The binder, an antibody Fv, covers a surface made mostly of loops, with some strand and helix, on a Kazal-like domain-containing protein from Bacteroidota. All structures and changes in binding described here are predicted, not measured.

Target sequence: MKTPHKLSFFALLITIFMLMGCEREAAVIIPKCVERPQPNCYCPMVYDPVCGCNGVTYSNGCVAGCNGIVDYTKGACNSNHNTM

Starting binder: VH: QVQLQESGPGLVKPSETLSLTCTVSGGSIKSISRYWGWIRQPPGKGLEWIGSIHYTGSTYYNPSLKSRVTISVDTSKNQFSLKMNSMTAADTAVYYCARLNAHVDTRKHQVSGGELDYWGQGTLVTVSS VL: QSALTQPPSVSGAPGQRVAISCTGSSANIGLGFDVHWYQQLPRTAPKLLIYGNNKRASGVPDRFSGSQSGTSASLVITGLQPEDEADYFCQSLDDSLKANVFGTGTKVTVL

The two are predicted to dock like this:
Amino acid sequence: MKTPHKLSFFALLITIFMLMGCEREAAVIIPKCVERPQPNCYCPMVYDPVCGCNGVTYSNGCVAGCNGIVDYTKGACNSNHNTM
Amino acid sequence: QVQLQESGPGLVKPSETLSLTCTVSGGSIKSISRYWGWIRQPPGKGLEWIGSIHYTGSTYYNPSLKSRVTISVDTSKNQFSLKMNSMTAADTAVYYCARLNAHVDTRKHQVSGGELDYWGQGTLVTVSS
Amino acid sequence: QSALTQPPSVSGAPGQRVAISCTGSSANIGLGFDVHWYQQLPRTAPKLLIYGNNKRASGVPDRFSGSQSGTSASLVITGLQPEDEADYFCQSLDDSLKANVFGTGTKVTVL
């Protein structure tokens, strides 16, 4: 346990960074109502619409995910006048 | 270079199960952007999509046939298969396997593609009463 | 009624232009789903001709062209050749049927 708190401090910082990295993975998906289109995305040829948290109708959940939209509900967006 | 070949019996008795296999050569069935489909054509009539499968096992069926159709894939043999239960004379047709390309147009928020770019030669299946 | 309707037959002399319509609806072509076209020569499997409304498959001559407008699509063959005598099918996804659907088919006769 010689000079252990210097190493401990760096180990703690590395651990915090790795935990923040895991939280940053979750935080990377936190901008979930903003589209982030991905190139070369591939989805089944199935029409099973979902309504994204951004108020956009996607042809299926895979297509929503290809636009970076992970929060959505089953069914096309409502045609009523509510803003999403 | 990709080639598809159907195999299976050409004659099926009424109420029995059709079992067909499609062998893929000149390319791998393990393709992220492709689906492997079954299509049929009654003699002198049009084409009907039966269903398709991704190499991961995800299946997509024509709802009009879904209750009696099972499509499966065997990646170790580079093959996919069709089983169709409760065959009747109305199921007499040429059965094709084919490769389906699928893409997403992110600007349209829609799937795009769906074309069948390679087809097997087809196999006639007759349901004889 | 079929989801995609085509004329049963069209004909033309060698060198002429023929057009094949594919009439859909707001449940298929009208939702923006791509239209694909297949050529089926007698006693053969269908062959991809046009995909993505207007793109020619590999090896397809430029006398074949496709277009889409509204709820309908069209395949045009210019400079008609005897080997173009075949059946032609359009294809699209259909939301009402939850299926890939093919058109009713058109026989092209070269006079």

Numbering runs sequentially along each chain, without an antibody numbering scheme. The starting binder, the first baseline, lays CDR-H3 across the target's Cys43, Met45, Ser59 and Cys66, while its other loops meet the target's Tyr42, Pro44, Val46 and Tyr47.

## Mutant 1

Heavy-chain Val104 to Tyr, Val111 to Gln and Gly114 to Ile: a worse predicted binder. In the baseline, Val104 nestles among target Cys41, Tyr42, Cys43, Val63 and Cys66, Val111 rests on Cys43 and Met45, and Gly114 grazes Met45. Every replacement is larger, so crowding is plausible, but the mutant cannot be placed reliably.

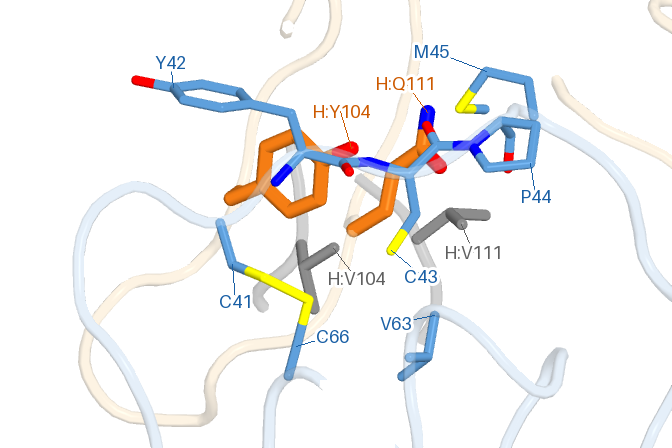
Heavy-chain Val104 to Tyr and Val111 to Gln, laid onto the baseline pose near target Cys43, Met45 and Val63, with old side chains gray, new ones orange and the target blue. In every panel, a dashed line is a polar contact in that particular model; the discussion ignores those that don't recur across predictions.

## Mutant 2

Scoring heavy-chain Ser112 to Phe against the target puts its predicted binding below the baseline. The serine only brushes target Met45, and the mutant's pose is uncertain. A bulky ring may disturb this stretch of CDR-H3.

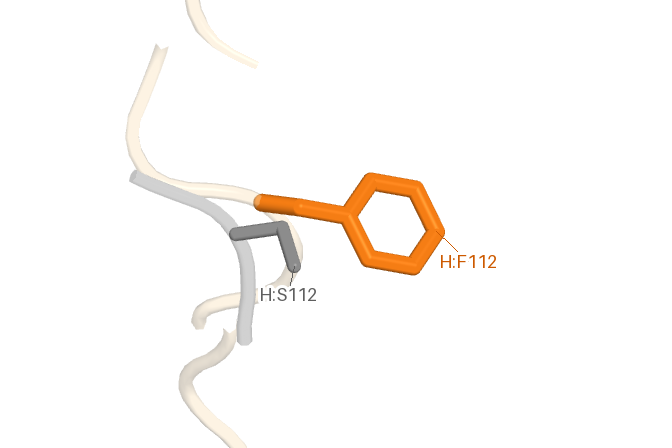
Heavy-chain Ser112 to Phe, with no target residue close enough to draw.

## Mutant 3

With heavy-chain Tyr60 to Phe, Leu100 to Ala and Ser112 to Gly, predicted affinity stays about where it was. Phe keeps the ring that lies on target Pro44 and Val46, and the other two positions hardly reach Met45. Little may be lost, though no dependable pose confirms this.

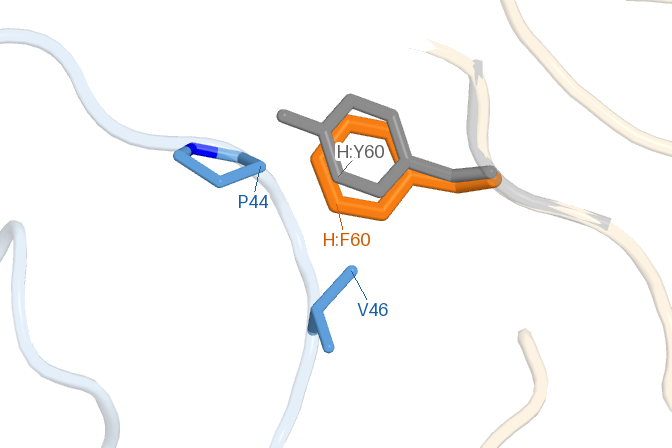
Heavy-chain Tyr60 to Phe, laid onto the baseline pose beside target Pro44 and Val46.

## Mutant 4

Heavy-chain Leu100 to Pro and light-chain Asp95 to Ser: a better predicted binder, and the new baseline. Pro100 gives up a marginal contact with target Met45, while Ser95 sits against Tyr47 as the aspartate did. Light-chain Leu93 gains target Val46, and heavy-chain Ala102 shifts from Met45 to Tyr42. Removing a charge beside an aromatic ring may help, but neither substitution is tested alone.

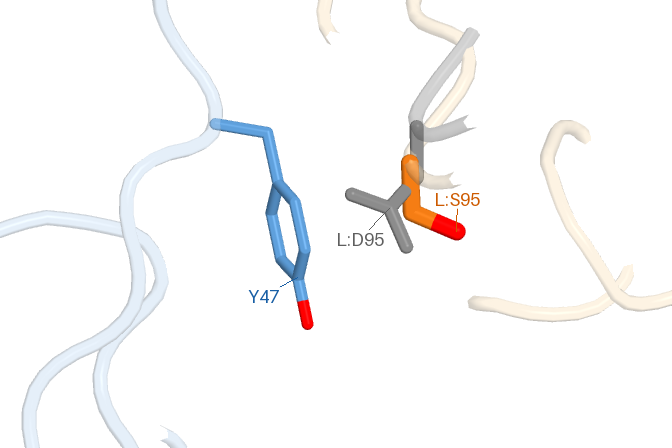
Light-chain Asp95 to Ser beside target Tyr47.

## Mutant 5

Scoring heavy-chain Ser33 to Asn and Thr106 to Asp with light-chain Phe33 to Thr places predicted binding far below the baseline. The original residues contact target Tyr42, the Pro37–Cys66–Asn67 patch and Tyr47, respectively. No trustworthy pose emerges. Putting a charge in a largely nonpolar patch and taking a ring away from Tyr47 could both be costly.

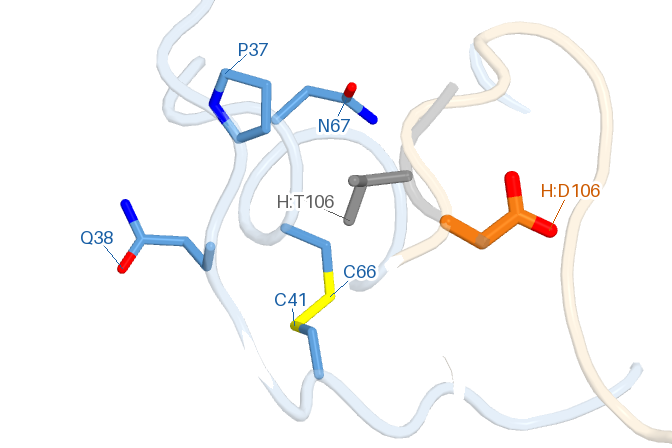
Heavy-chain Thr106 to Asp near target Pro37, Cys66 and Asn67.

## Mutant 6

With heavy-chain His103 to Arg, Thr106 to Val and Gln110 to Leu, predicted affinity holds roughly steady. Val106, shaped like threonine, keeps target Pro37, Cys66 and Asn67, suggesting that shape matters more here than the hydroxyl. Arg103 loosens the contact with target Tyr42 while Leu110 settles on Ser59, changes that may cancel.

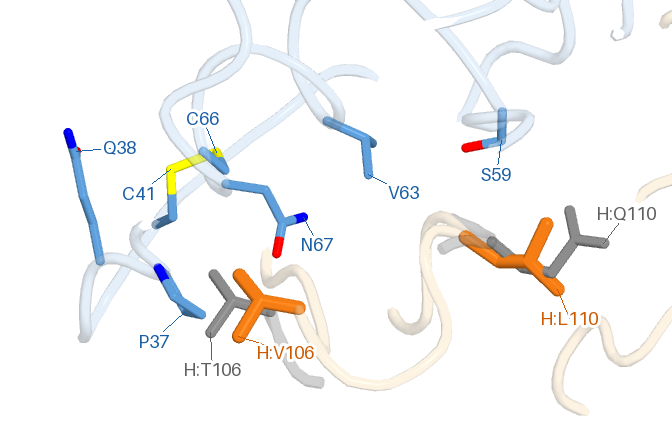
Heavy-chain Thr106 to Val and Gln110 to Leu near target Pro37, Ser59, Cys66 and Asn67.

## Mutant 7

Heavy-chain Lys30 to Ser and His109 to Arg, with light-chain Asn100 to Gly: a worse predicted binder. In the baseline, Lys30 has no lasting contact, His109 hydrogen-bonds to target Glu35, and Asn100 bonds to the backbone of target Met45. Glycine leaves no side chain to meet Met45, a possible cost, but the mutant's placement is too uncertain to tell.

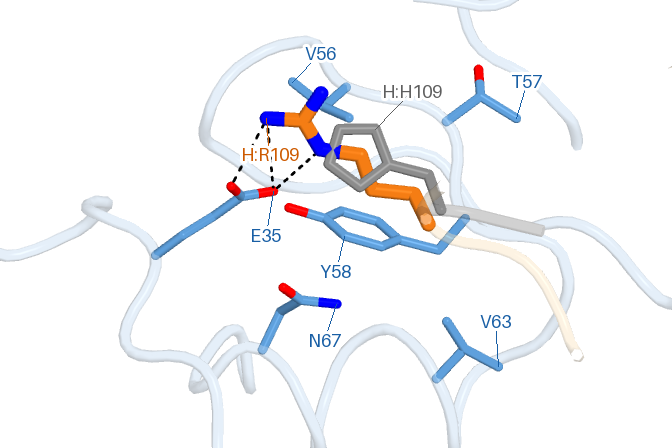
Heavy-chain His109 to Arg near target Glu35, Val56 and Tyr58.

## Mutant 8

Scoring light-chain Ser95 to Tyr and Asn100 to Met puts predicted binding below the baseline. The original residues meet target Tyr47 and the Met45 backbone, respectively, and the new contacts are unresolved. Tyrosine may be too large for the space beside Tyr47.

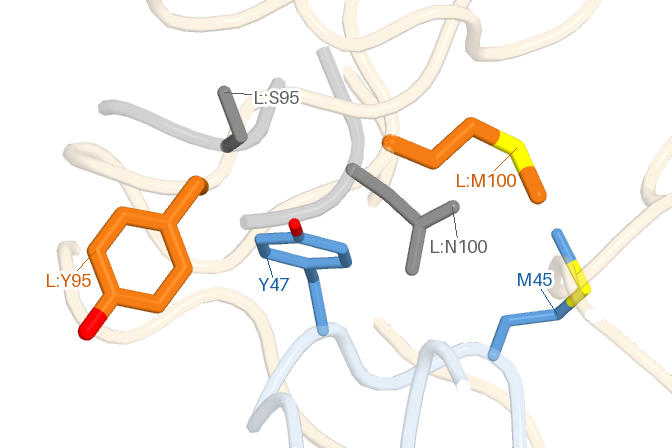
Light-chain Ser95 to Tyr and Asn100 to Met near target Met45 and Tyr47.

## Mutant 9

With heavy-chain Arg34 to Lys, predicted affinity rises, and this becomes the baseline. Neither residue touches the target consistently, so the effect is presumably indirect. Heavy-chain Gln110 gains a hydrogen bond to target Ser59 and Val111 settles against it, while contacts with Glu35, Cys43 and Cys66 thin out. These shifts do not clearly explain the gain.

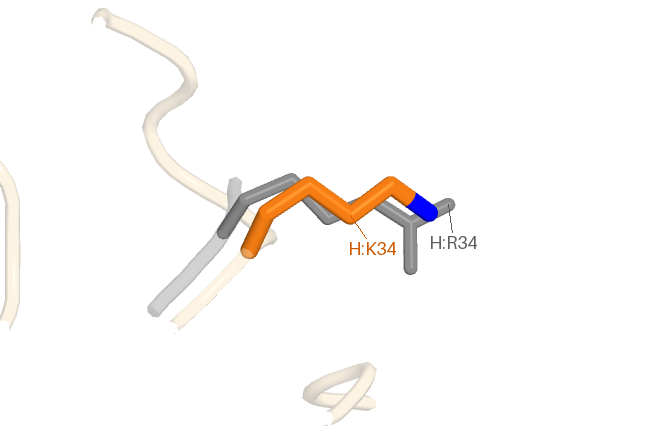
Heavy-chain Arg34 to Lys, with no target residue within drawing range.

## Mutant 10

Light-chain Leu93 to Val and Ser95 to Leu: a much worse predicted binder. Leu93 spans target Met45, Val46 and Tyr47 in the baseline, and Ser95 adjoins Tyr47. Valine may fall short while leucine crowds the ring, although the mutant has no reliable pose.

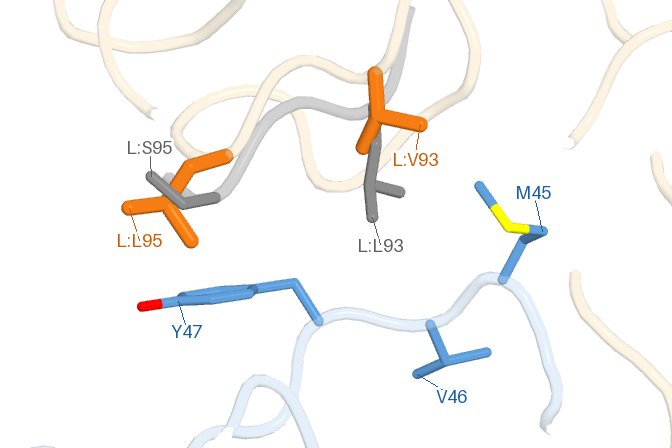
Light-chain Leu93 to Val and Ser95 to Leu near target Met45, Val46 and Tyr47.

## Mutant 11

Scoring heavy-chain Gly113 to Pro and light-chain Phe33 to Pro leaves predicted binding far below the baseline. Gly113 skims target Met45 and Phe33 lies against Tyr47, but where the prolines sit is unclear. They restrict the backbone of both loops and remove an aromatic contact, either of which could hurt.

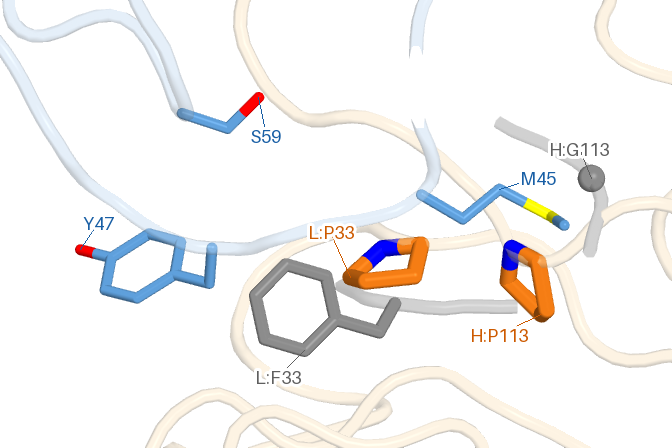
Light-chain Phe33 to Pro and heavy-chain Gly113 to Pro near target Met45, Tyr47 and Ser59.

## Mutant 12

With heavy-chain Gly114 to Tyr and light-chain Leu31 to Ser and Ser95 to Tyr, predicted affinity falls sharply. Leu31 has no steady contact in this baseline, whereas Gly114 borders target Met45 and Ser95 meets Tyr47. The pose is unresolved, but enlarging these small residues again accompanies a loss, suggesting limited room.

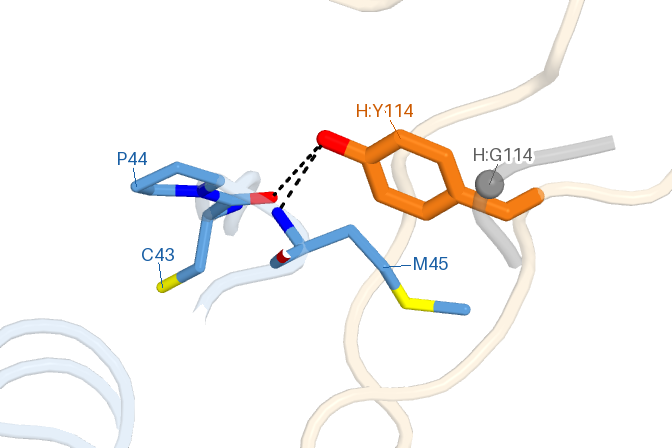
Heavy-chain Gly114 to Tyr near target Cys43, Pro44 and Met45.

## Mutant 13

Heavy-chain Ser112 to Val and Gly113 to Asn, with light-chain Leu31 to Val: a much worse predicted binder. Ser112 and Gly113 only graze target Met45, Leu31 contributes no stable contact, and the mutant cannot be positioned with confidence. CDR-H3 may need small, flexible residues here to hold its shape.

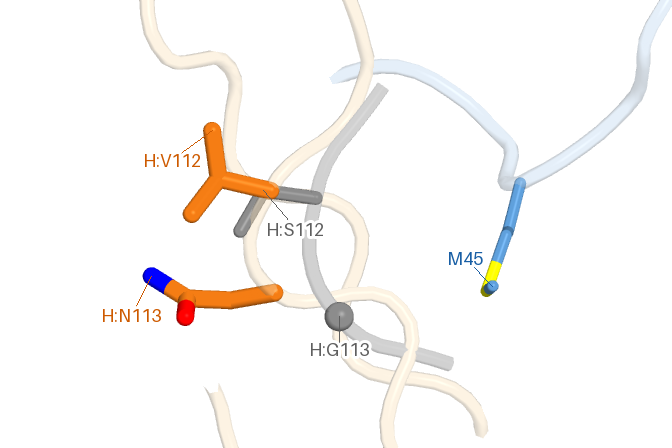
Heavy-chain Gly113 to Asn and Ser112 to Val near target Met45.

## Mutant 14

Scoring heavy-chain Pro100 to Leu and His109 to Arg with light-chain Asn100 to Leu places predicted binding above the baseline, and all three carry forward. Arg109 turns the hydrogen bond with target Glu35 into a salt bridge, keeping its contacts with Val56 and Tyr58 and its backbone pairing with Ser59. Light-chain Leu100 trades a bond to the target's Met45 backbone for nonpolar packing on that residue, which the restored heavy-chain Leu100 just reaches.

Charge pairing and hydrophobic contact are both plausible gains, though credit cannot be divided. Arg109 also appears in mutant 7, so the accompanying residues seem to matter.

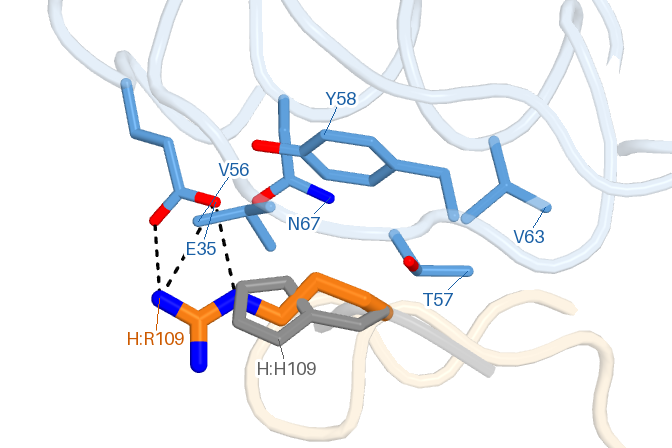
Heavy-chain His109 to Arg, with target Glu35, Val56 and Tyr58 among those drawn.

## Mutant 15

With heavy-chain Gly113 to Phe, predicted affinity drops steeply. The ring reaches target Met45 no better than glycine did, while heavy-chain Val104 loses target Cys66 and Thr106 loses Asn67. This isolated substitution suggests that Gly113 supports the loop shape that positions other contacts.

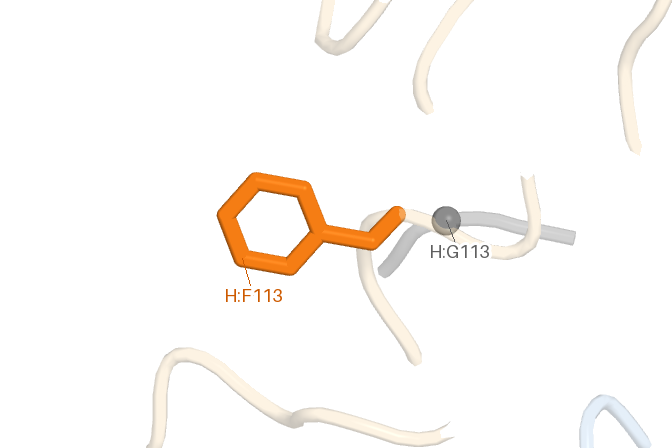
Heavy-chain Gly113 to Phe, with no target residue near enough to show.

## Mutant 16

Heavy-chain Ile32 to Thr: essentially no change in predicted binding, and the baseline stands. Both side chains lean on target Tyr42, so a smaller, more polar branched residue appears sufficient.

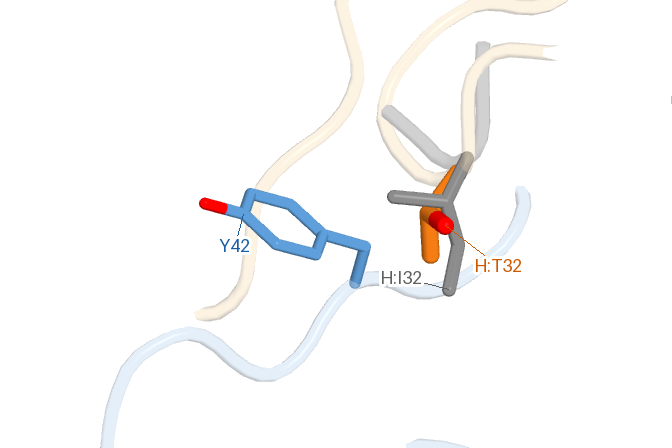
Heavy-chain Ile32 to Thr beside target Tyr42.

## Mutant 17

Scoring heavy-chain Tyr60 to Phe and light-chain Leu100 to Trp puts predicted binding far below the baseline. Phe60 keeps target Pro44 and Val46. Trp100 packs against target Met45 and hydrogen-bonds to its backbone, but light-chain Leu93 loses Met45. Since Phe60 appears without a net penalty in mutant 3, the bulky tryptophan is the likelier cause.

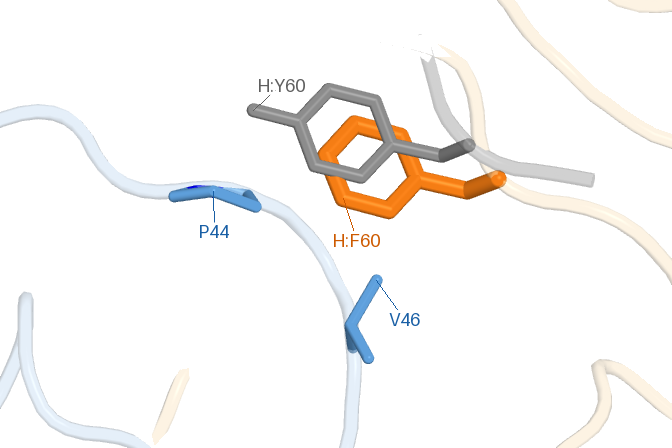
Heavy-chain Tyr60 to Phe beside target Pro44 and Val46.

## Mutant 18

With heavy-chain Val111 to His, predicted affinity falls sharply. Histidine retains valine's contact with target Met45 and backbone bond to Ser59, and adds Val46, Tyr47 and a side-chain bond to Ser59. These richer contacts do not explain the loss, though burying a larger, polar ring may cost more than they return.

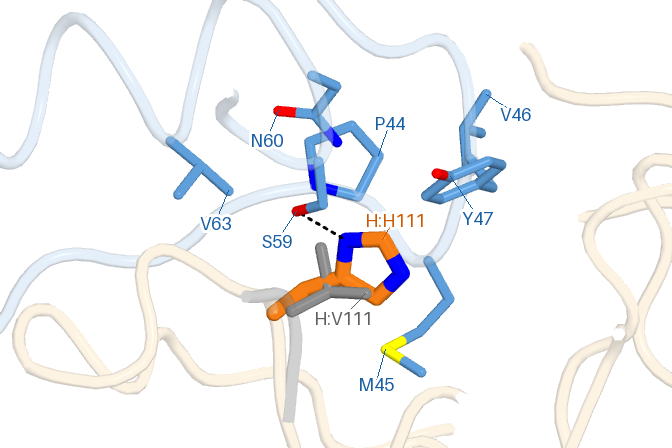
Heavy-chain Val111 to His among target Met45, Val46, Tyr47 and Ser59.

## What the target wants

The best design is mutant 14, which differs from the start by heavy-chain Arg34 to Lys and His109 to Arg and light-chain Asp95 to Ser and Asn100 to Leu. It is predicted to bind far better than the start, with a moderately confident interface.

Final binder: VH: QVQLQESGPGLVKPSETLSLTCTVSGGSIKSISKYWGWIRQPPGKGLEWIGSIHYTGSTYYNPSLKSRVTISVDTSKNQFSLKMNSMTAADTAVYYCARLNAHVDTRKRQVSGGELDYWGQGTLVTVSS VL: QSALTQPPSVSGAPGQRVAISCTGSSANIGLGFDVHWYQQLPRTAPKLLIYGNNKRASGVPDRFSGSQSGTSASLVITGLQPEDEADYFCQSLDSSLKALVFGTGTKVTVL

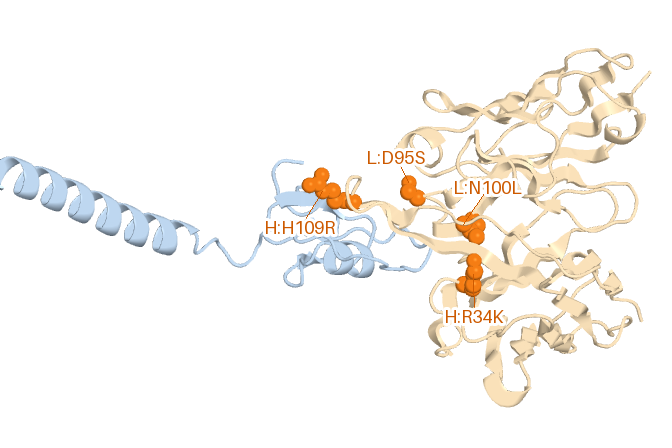
The final complex, with the target pale blue, the binder pale orange and side chains that differ from the start as orange spheres.

On the heavy chain, the predictions favor compact residues along CDR-H3: Val104 against target Tyr42, Cys43, Val63 and Cys66, Thr or Val at 106 against Pro37, Cys66 and Asn67, and Val111 on Met45. Arg109 supplies a positive charge for target Glu35 and backbone pairing with Ser59. An aromatic ring at 60 covers target Pro44 and Val46, Ile or Thr at 32 suits Tyr42, and Lys is preferred to Arg at 34 despite making no steady contact.

On the light chain, they favor Leu93 and Leu100 around target Met45, with Phe33 and a small, neutral Ser95 at Tyr47, though these preferences rest on combined substitutions.

The clearest things to avoid are Phe at heavy-chain 112 or 113 and His at heavy-chain 111. Combined mutants also argue against enlarging heavy-chain Gly114 or light-chain Ser95, and against Trp at light-chain 100. Overall, the predictions favor snug, moderately sized side chains, with the small residues at heavy-chain 112 to 114 kept small.